# Mutating a minibinder for NADPH-dependent 7-cyano-7-deazaguanine reductase

The target is NADPH-dependent 7-cyano-7-deazaguanine reductase from unclassified Elusimicrobiota.

Target sequence: MTNDEKSKLSRKGLDVRLPEMDVFPNLFPGYRVTLSVPEYTSLCPKTGQPDFGTLTLAYVPGRWCVELKSFKLYIHAYRNVGISYENAVNRVLRDFVRACRPKWACLKGEFTPRGGIRSVVEAESGRRPKGFTRRSEVL

Starting binder: MRRRRFSDEEAERFFEAFLAPANDDDEDAIELRHRFYEELKRLGRAGEPFRFRFEDGTYTNVVIELLD

Co-folded model of the target and the binder:
Amino acid sequence: MTNDEKSKLSRKGLDVRLPEMDVFPNLFPGYRVTLSVPEYTSLCPKTGQPDFGTLTLAYVPGRWCVELKSFKLYIHAYRNVGISYENAVNRVLRDFVRACRPKWACLKGEFTPRGGIRSVVEAESGRRPKGFTRRSEVL
Amino acid sequence: MRRRRFSDEEAERFFEAFLAPANDDDEDAIELRHRFYEELKRLGRAGEPFRFRFEDGTYTNVVIELLD
């Protein structure tokens, strides 16, 4: 594999067109939303074989909340995307922050082992709020 | 933790109104969001995890928690 081919593979999936996430006005201060999607699927960028995992998004709303059905459709669209674990988690967080503009957000991806290696990828945006419950602090 | 304060149907309706409003300016949906938020305040912390099911049989686990 040439250096140019390695560079293209490393960026795979970052620019594929995906459904938009809808948002609606947040009416309330002082709360956090945690969304856990246990049925994440995407395609290995090298082999095309399916990858499986759980994505857990936690966020503190600013002006907007993400509309849950559109969020699920956005995540579901990754079933047809060749993308690495690292790129998937980072793209999902990037797209979410662009759409929702949260005060804070954190995304964790936990992926089914391949070749005996279990991958966990975490990304975070914004200032981490204080006063989380015990379940909140697991992230 | 408040065991079974909502029926499954009530919980789905509240979570749908709070996180998946059919119309974000619908007064009934806005009222349900206010009622749900008031219940969270009355409890003094996070509600129980709720499994929101979609028509295709998939689901998302949802937790909503108050901050200090």

All structures here are predicted, and the binding outcomes are computed from them rather than measured.

## A20M/Y37M/N61D

Binder loop residue Ala20 touches target Lys69, Tyr37 in helix 2 meets target Phe28 and Pro29, and Asn61 in strand 2 pairs with the target's Ser36 backbone. For this variant, predicted affinity improves, making it the parent sequence.

Met20 reaches target Glu67, Leu68 and Lys69, Met37 covers Phe28 and Tyr31, and Asp61 keeps the backbone bond. The flexible methionines may bury enough surface to outweigh a lost salt bridge between binder Glu16 and target Lys69.

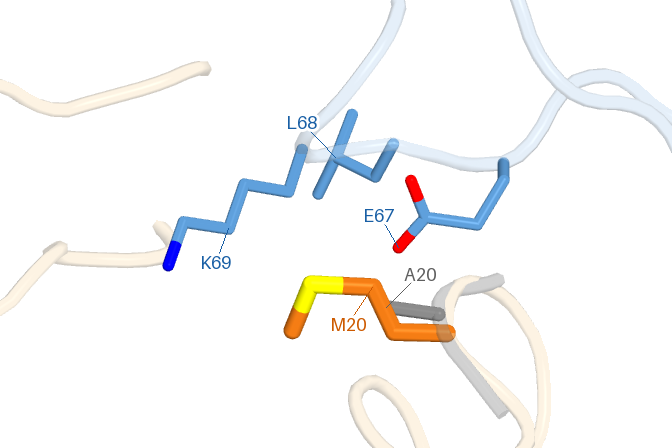
A20M beside target Glu67, Leu68 and Lys69, with the old side chain gray, the new one orange and the target blue. Here and below, any dashes link polar atoms that lie close in one sampled model; the text goes by what most predictions agree on, which may be fewer bonds.

## F18L/H34Q/L66E

Binder Phe18, in helix 1, lies against target Phe28 and Tyr31. His34 also meets Phe28, while Leu66 only skims the target. With these mutations, binding is expected to fall far below the parent's.

Leu18 touches target Phe24 instead, Gln34 keeps its contact, and Glu66 stays peripheral. Binder residues 19 and 20 lose interactions with target Leu68, suggesting that the aromatic ring helps seat this stretch.

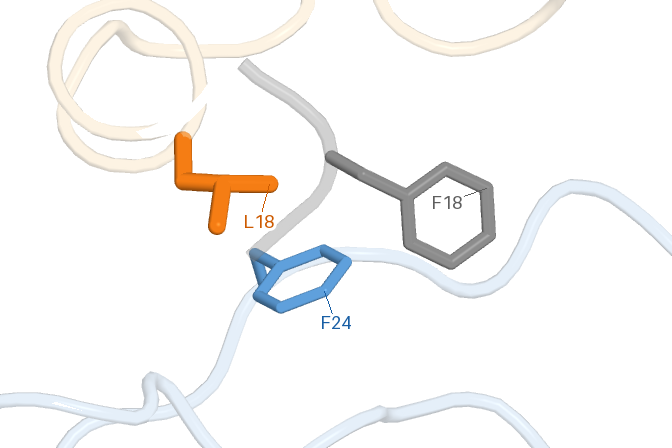
F18L near target Phe24, with the old binder overlaid on the new pose.

## L19K/D24K/T58W/Y59F

Binder Leu19 touches target Leu68 and hydrogen-bonds to its backbone, and Asp24 meets target Phe24 and Pro25. On strand 2, Thr58 hydrogen-bonds to target Lys72 and Tyr59 rests against Pro38. Predicted binding is severely impaired.

The binder repositions. Trp58 finds target Val37, Lys72, Ile75 and His76, and Phe59 retains Pro38, but both new lysines largely disengage. A charge probably suits the nonpolar site around Leu68 poorly.

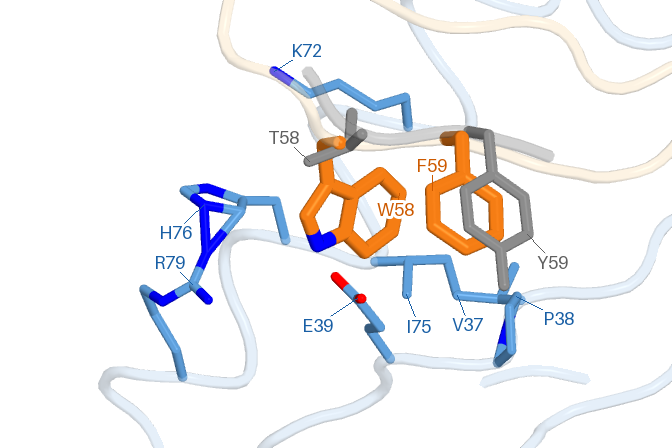
T58W and Y59F with target Val37, Pro38, Lys72, Ile75 and His76.

## D24P/T60I

Binder Asp24 sits in a loop beside target Phe24 and Pro25, and Thr60 faces target Leu35 and Leu68. After D24P/T60I, the binder is predicted to hold on more tightly, and this becomes the parent sequence.

Pro24 keeps both contacts and may stiffen the loop. Ile60 adds target Val37 and Lys72, plausibly because an all-hydrocarbon side chain fits this greasy groove better than threonine.

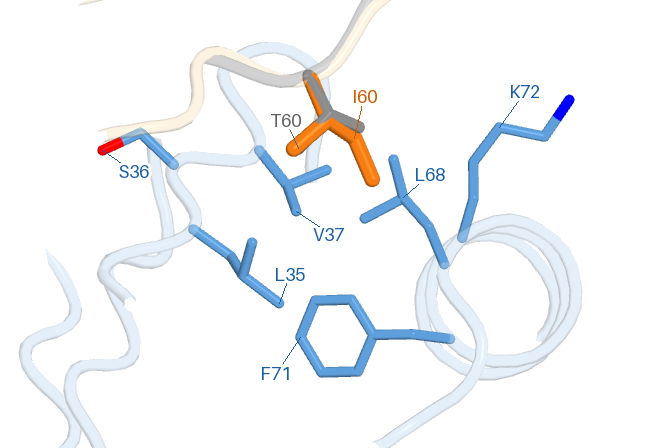
T60I among target Leu35, Val37, Leu68 and Lys72.

## M20E/F54M/V63A

Binder Met20 spans target Glu67 to Lys69, Phe54 in strand 1 covers Leu68, Lys69 and Lys72, and Val63 pairs with the target's Thr34 backbone. The combination is a large predicted loss for binding.

Ala63 keeps its bond, but Met54 gives up Lys69 and Glu20 hardly engages, perhaps repelled by target Glu67. The binder's prolines 21 and 24 also leave target Phe24.

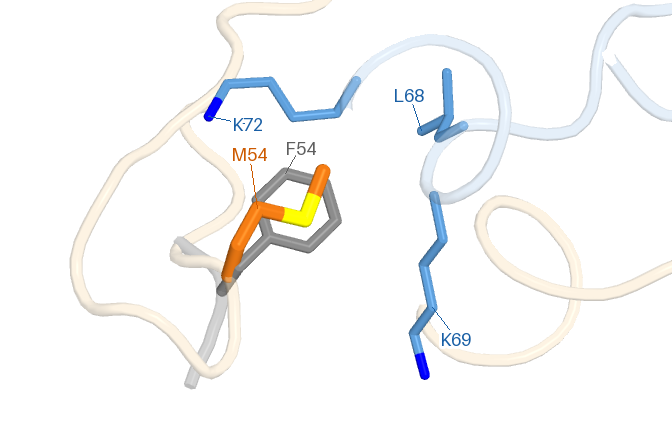
F54M beside target Leu68, Lys69 and Lys72.

## F52Y/L66E

Binder Phe52 touches target Leu68, while Leu66, on strand 2, brushes Gly30 and Tyr31. For this variant, computed affinity declines.

Both replacements keep those contacts, so the contacts offer little explanation. A hydroxyl or a charge near nonpolar surface may be costly to strip of water.

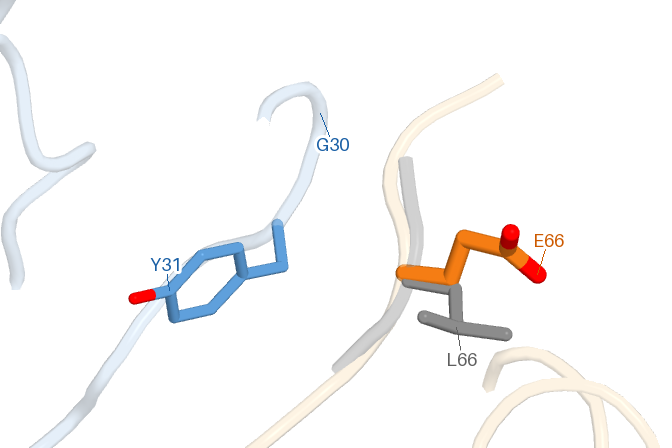
L66E near target Gly30 and Tyr31.

## P21G/D56F/Y59F/L66M

Binder Pro21 touches target Phe24, Asp56 forms a salt bridge with Lys72, Tyr59 meets Pro38, and Leu66 grazes Gly30 and Tyr31. Once all four change, binding is expected to drop sharply.

The binder settles differently. Phe56 and Met66 gain target Lys69 and Tyr31, respectively, and Phe59 stays with Pro38, but Gly21 leaves Phe24 and binder Phe18 loses both aromatic partners. A floppier loop and the missing salt bridge could each contribute.

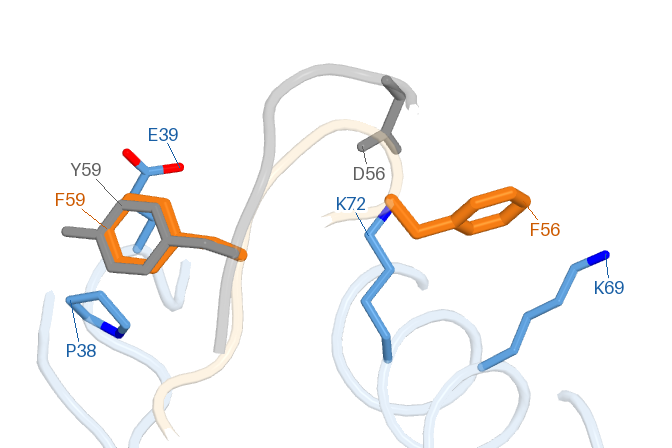
Y59F and D56F with target Pro38, Glu39, Lys69 and Lys72.

## L19V/M20P/L66K

Binder Leu19 and Met20 both grip target Leu68, while Leu66 lies at the interface's edge. Modelled binding is badly impaired.

Val19 loses the backbone bond to Leu68, Pro20 meets target Phe24 and Glu67, and Lys66 remains marginal. A β-branched residue followed by proline probably distorts the end of helix 1.

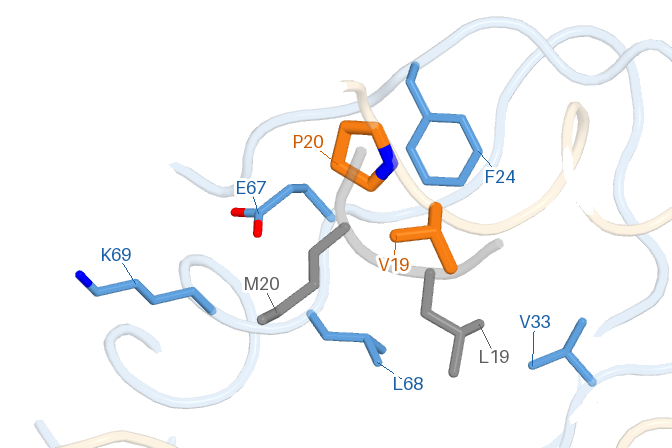
L19V and M20P near target Phe24, Glu67 and Leu68.

## M20S/F36E/V63I/L66E

Binder Met20 covers target Glu67 to Lys69, and Val63 bonds to the Thr34 backbone. Binder Phe36 has no lasting contact, and Leu66 has very little. After these mutations, the binder is predicted to hold on much more loosely.

Ile63 keeps the bond and neither glutamate gains anything. Ser20 only grazes target Phe24, and binder Leu19 loses its backbone bond. Serine may be too small and polar to replace methionine.

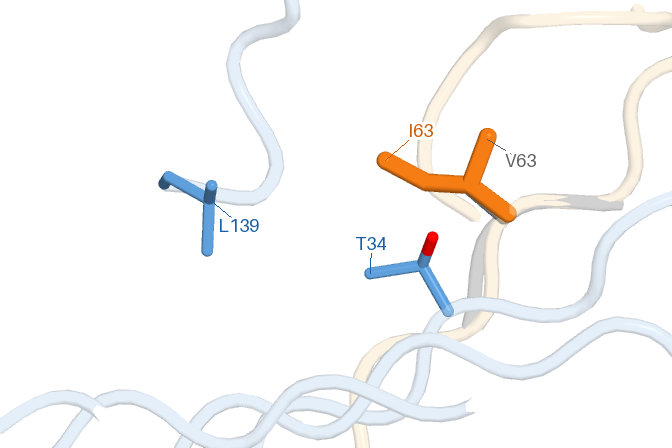
V63I with target Thr34 and Leu139.

## M20A/I60F/D61E

Binder Met20 lies along target Glu67 to Lys69, Ile60 touches Leu35, Val37, Leu68 and Lys72, and Asp61 pairs with Ser36. This variant is a major predicted loss for binding.

Glu61 stays paired, but the binder moves. Phe60 trades target Leu35 for Phe71, perhaps overfilling the groove. With Ala20, as with Ser20, binder Leu19 loses its backbone bond.

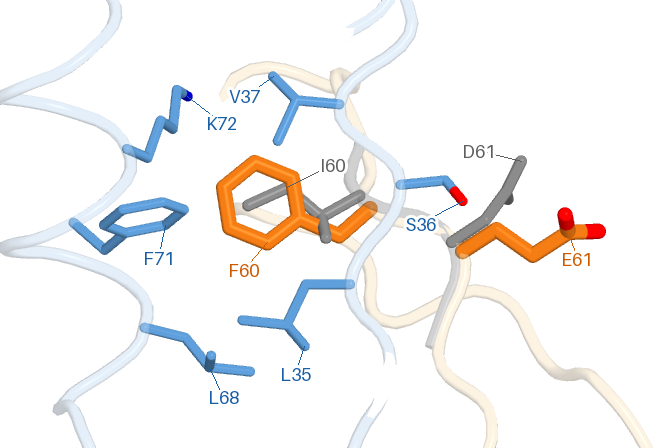
I60F and D61E among target Leu35, Ser36, Val37, Leu68, Phe71 and Lys72.

## L19F/M37L/I64Y

Binder Leu19 holds target Leu68, Met37 covers Phe28 and Tyr31, and Ile64 skims Tyr31 and Arg32. For this variant, predicted affinity declines steeply.

Phe19 adds target Val33, and Tyr64 meets Tyr31 and Val33. However, Leu37 loses Tyr31, and binder Phe18 and Arg33 both leave target Phe28. The new shapes may disrupt packing around that aromatic patch.

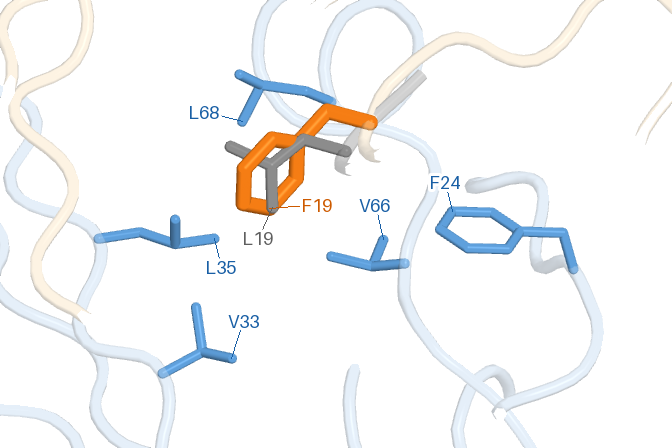
L19F among target Phe24, Val33, Leu35, Val66 and Leu68.

## F6R/L19F/A46L/V63I

Binder Phe6 and Ala46 have no persistent target contacts, Leu19 holds target Leu68, and Val63 pairs with Thr34. With these mutations, binding is expected to increase, and the variant becomes the parent sequence.

Phe19 keeps its backbone bond and spans target Phe24, Val33 and Leu68, plausibly filling that pocket better. Ile63 stays paired, while Arg6 and Leu46 remain off the interface. Nearby, binder His34 gains target Leu27 and Phe36 gains Phe28. Since L19F also appears in the previous variant, its companions evidently matter.

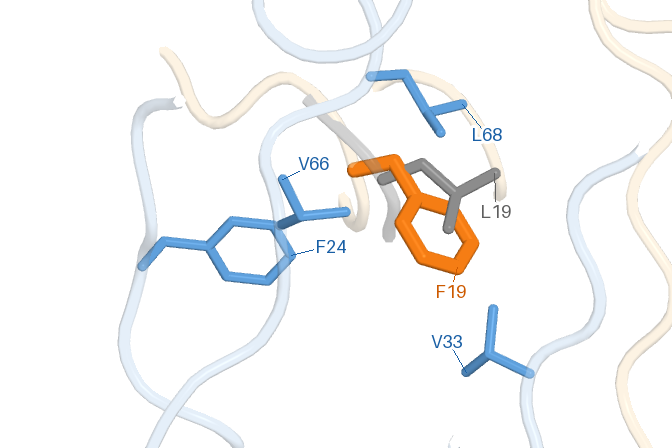
L19F with target Phe24, Val33, Val66 and Leu68.

## H34I/L66E

Binder His34 touches target Leu27, and Leu66 brushes Gly30 and Tyr31. Predicted binding under H34I/L66E is impaired.

Ile34 switches to target Phe28 while binder Phe36 loses it, possibly a poor trade. Glu66 again adds nothing. Every variant containing it so far falls short, though none isolates it.

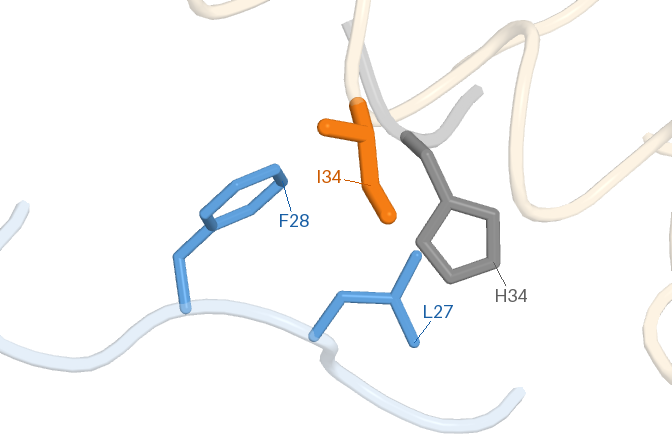
H34I beside target Leu27 and Phe28.

## F19M/R33F/F36W

Binder Phe19 fills the pocket of target Phe24, Val33 and Leu68. On helix 2, Arg33 skims target Leu27 and Phe28, and Phe36 touches Phe28. After these mutations, the modelled hold is far looser than the parent's.

Phe33 gains target Phe28 and Tyr31, but Trp36 disengages and Met19 loses the backbone bond and most of its packing. Vacating that pocket probably costs more than the new ring returns.

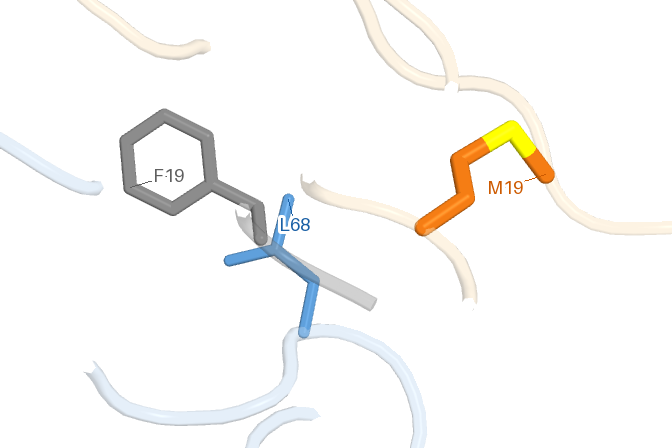
F19M near target Leu68, with the old binder overlaid on the new pose.

## F18Y/R33N/H34L

Binder Phe18 nestles among target Phe24, Phe28 and Cys65, Arg33 grazes Leu27 and Phe28, and His34 meets Leu27. The trio is a large predicted loss for binding.

Asn33 hydrogen-bonds to the target's Pro25 backbone, and both it and Leu34 touch Leu27. Tyr18 retains only target Phe24, suggesting that its hydroxyl fits poorly here.

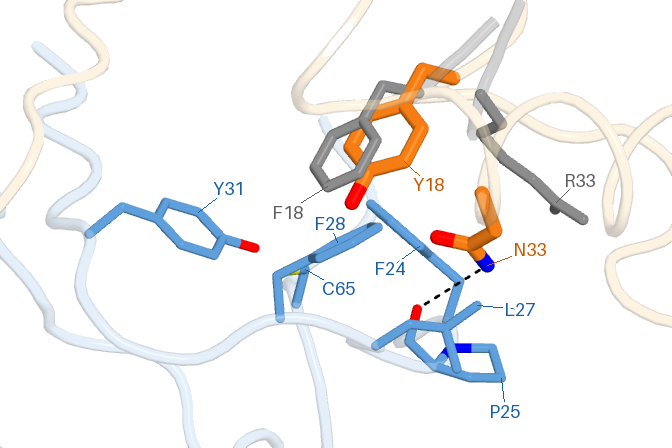
F18Y and R33N among target Phe24, Pro25, Leu27, Phe28 and Cys65.

## H34M/D56Q

Binder His34 touches target Leu27, and Asp56 pairs with target Lys72. For this variant, computed affinity declines.

Met34 keeps Leu27, but neutral Gln56 loses the salt bridge, a likely cause. Binder Met20 and Thr58 also slip off target Lys69 and His76, respectively.

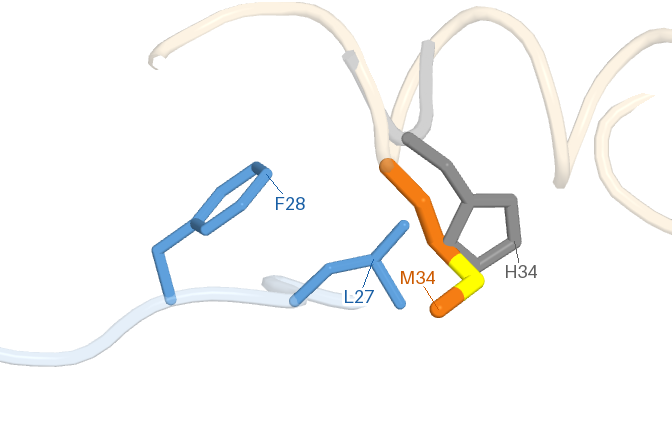
H34M beside target Leu27 and Phe28.

## What this target wants

The best design combines A20M/Y37M/N61D, D24P/T60I and F6R/L19F/A46L/V63I. It is predicted to bind far better than the starting binder, with a confidently modelled interface.

Final binder: MRRRRRSDEEAERFFEAFFMPANPDDEDAIELRHRFMEELKRLGRLGEPFRFRFEDGTYIDVIIELLD

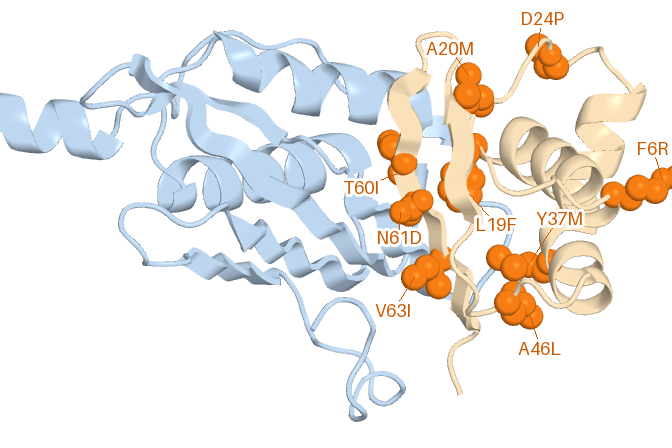
The final complex, with the target pale blue, the binder pale orange and mutated side chains as orange spheres.

The predictions favor a binder strand whose residues 61, 63 and 65 pair with the backbones of target Ser36, Thr34 and Arg32, with Leu67 continuing to target Gly30. Beside it, they favor nonpolar side chains: the binder's Phe18 and Phe19 around target Phe24, Met20 against Lys69, Phe36 and Met37 over Phe28, Phe52 and Phe54 over Leu68, and Ile60 between Leu35 and Val37. Binder Asp56 supplies a negative charge for target Lys72.

Because mutations come in groups, the warnings are tentative. The predictions disfavor replacing binder Phe18, Met20 or His34, putting lysine, valine or methionine at 19, enlarging Ile60 to phenylalanine, neutralizing Asp56 and charging position 66.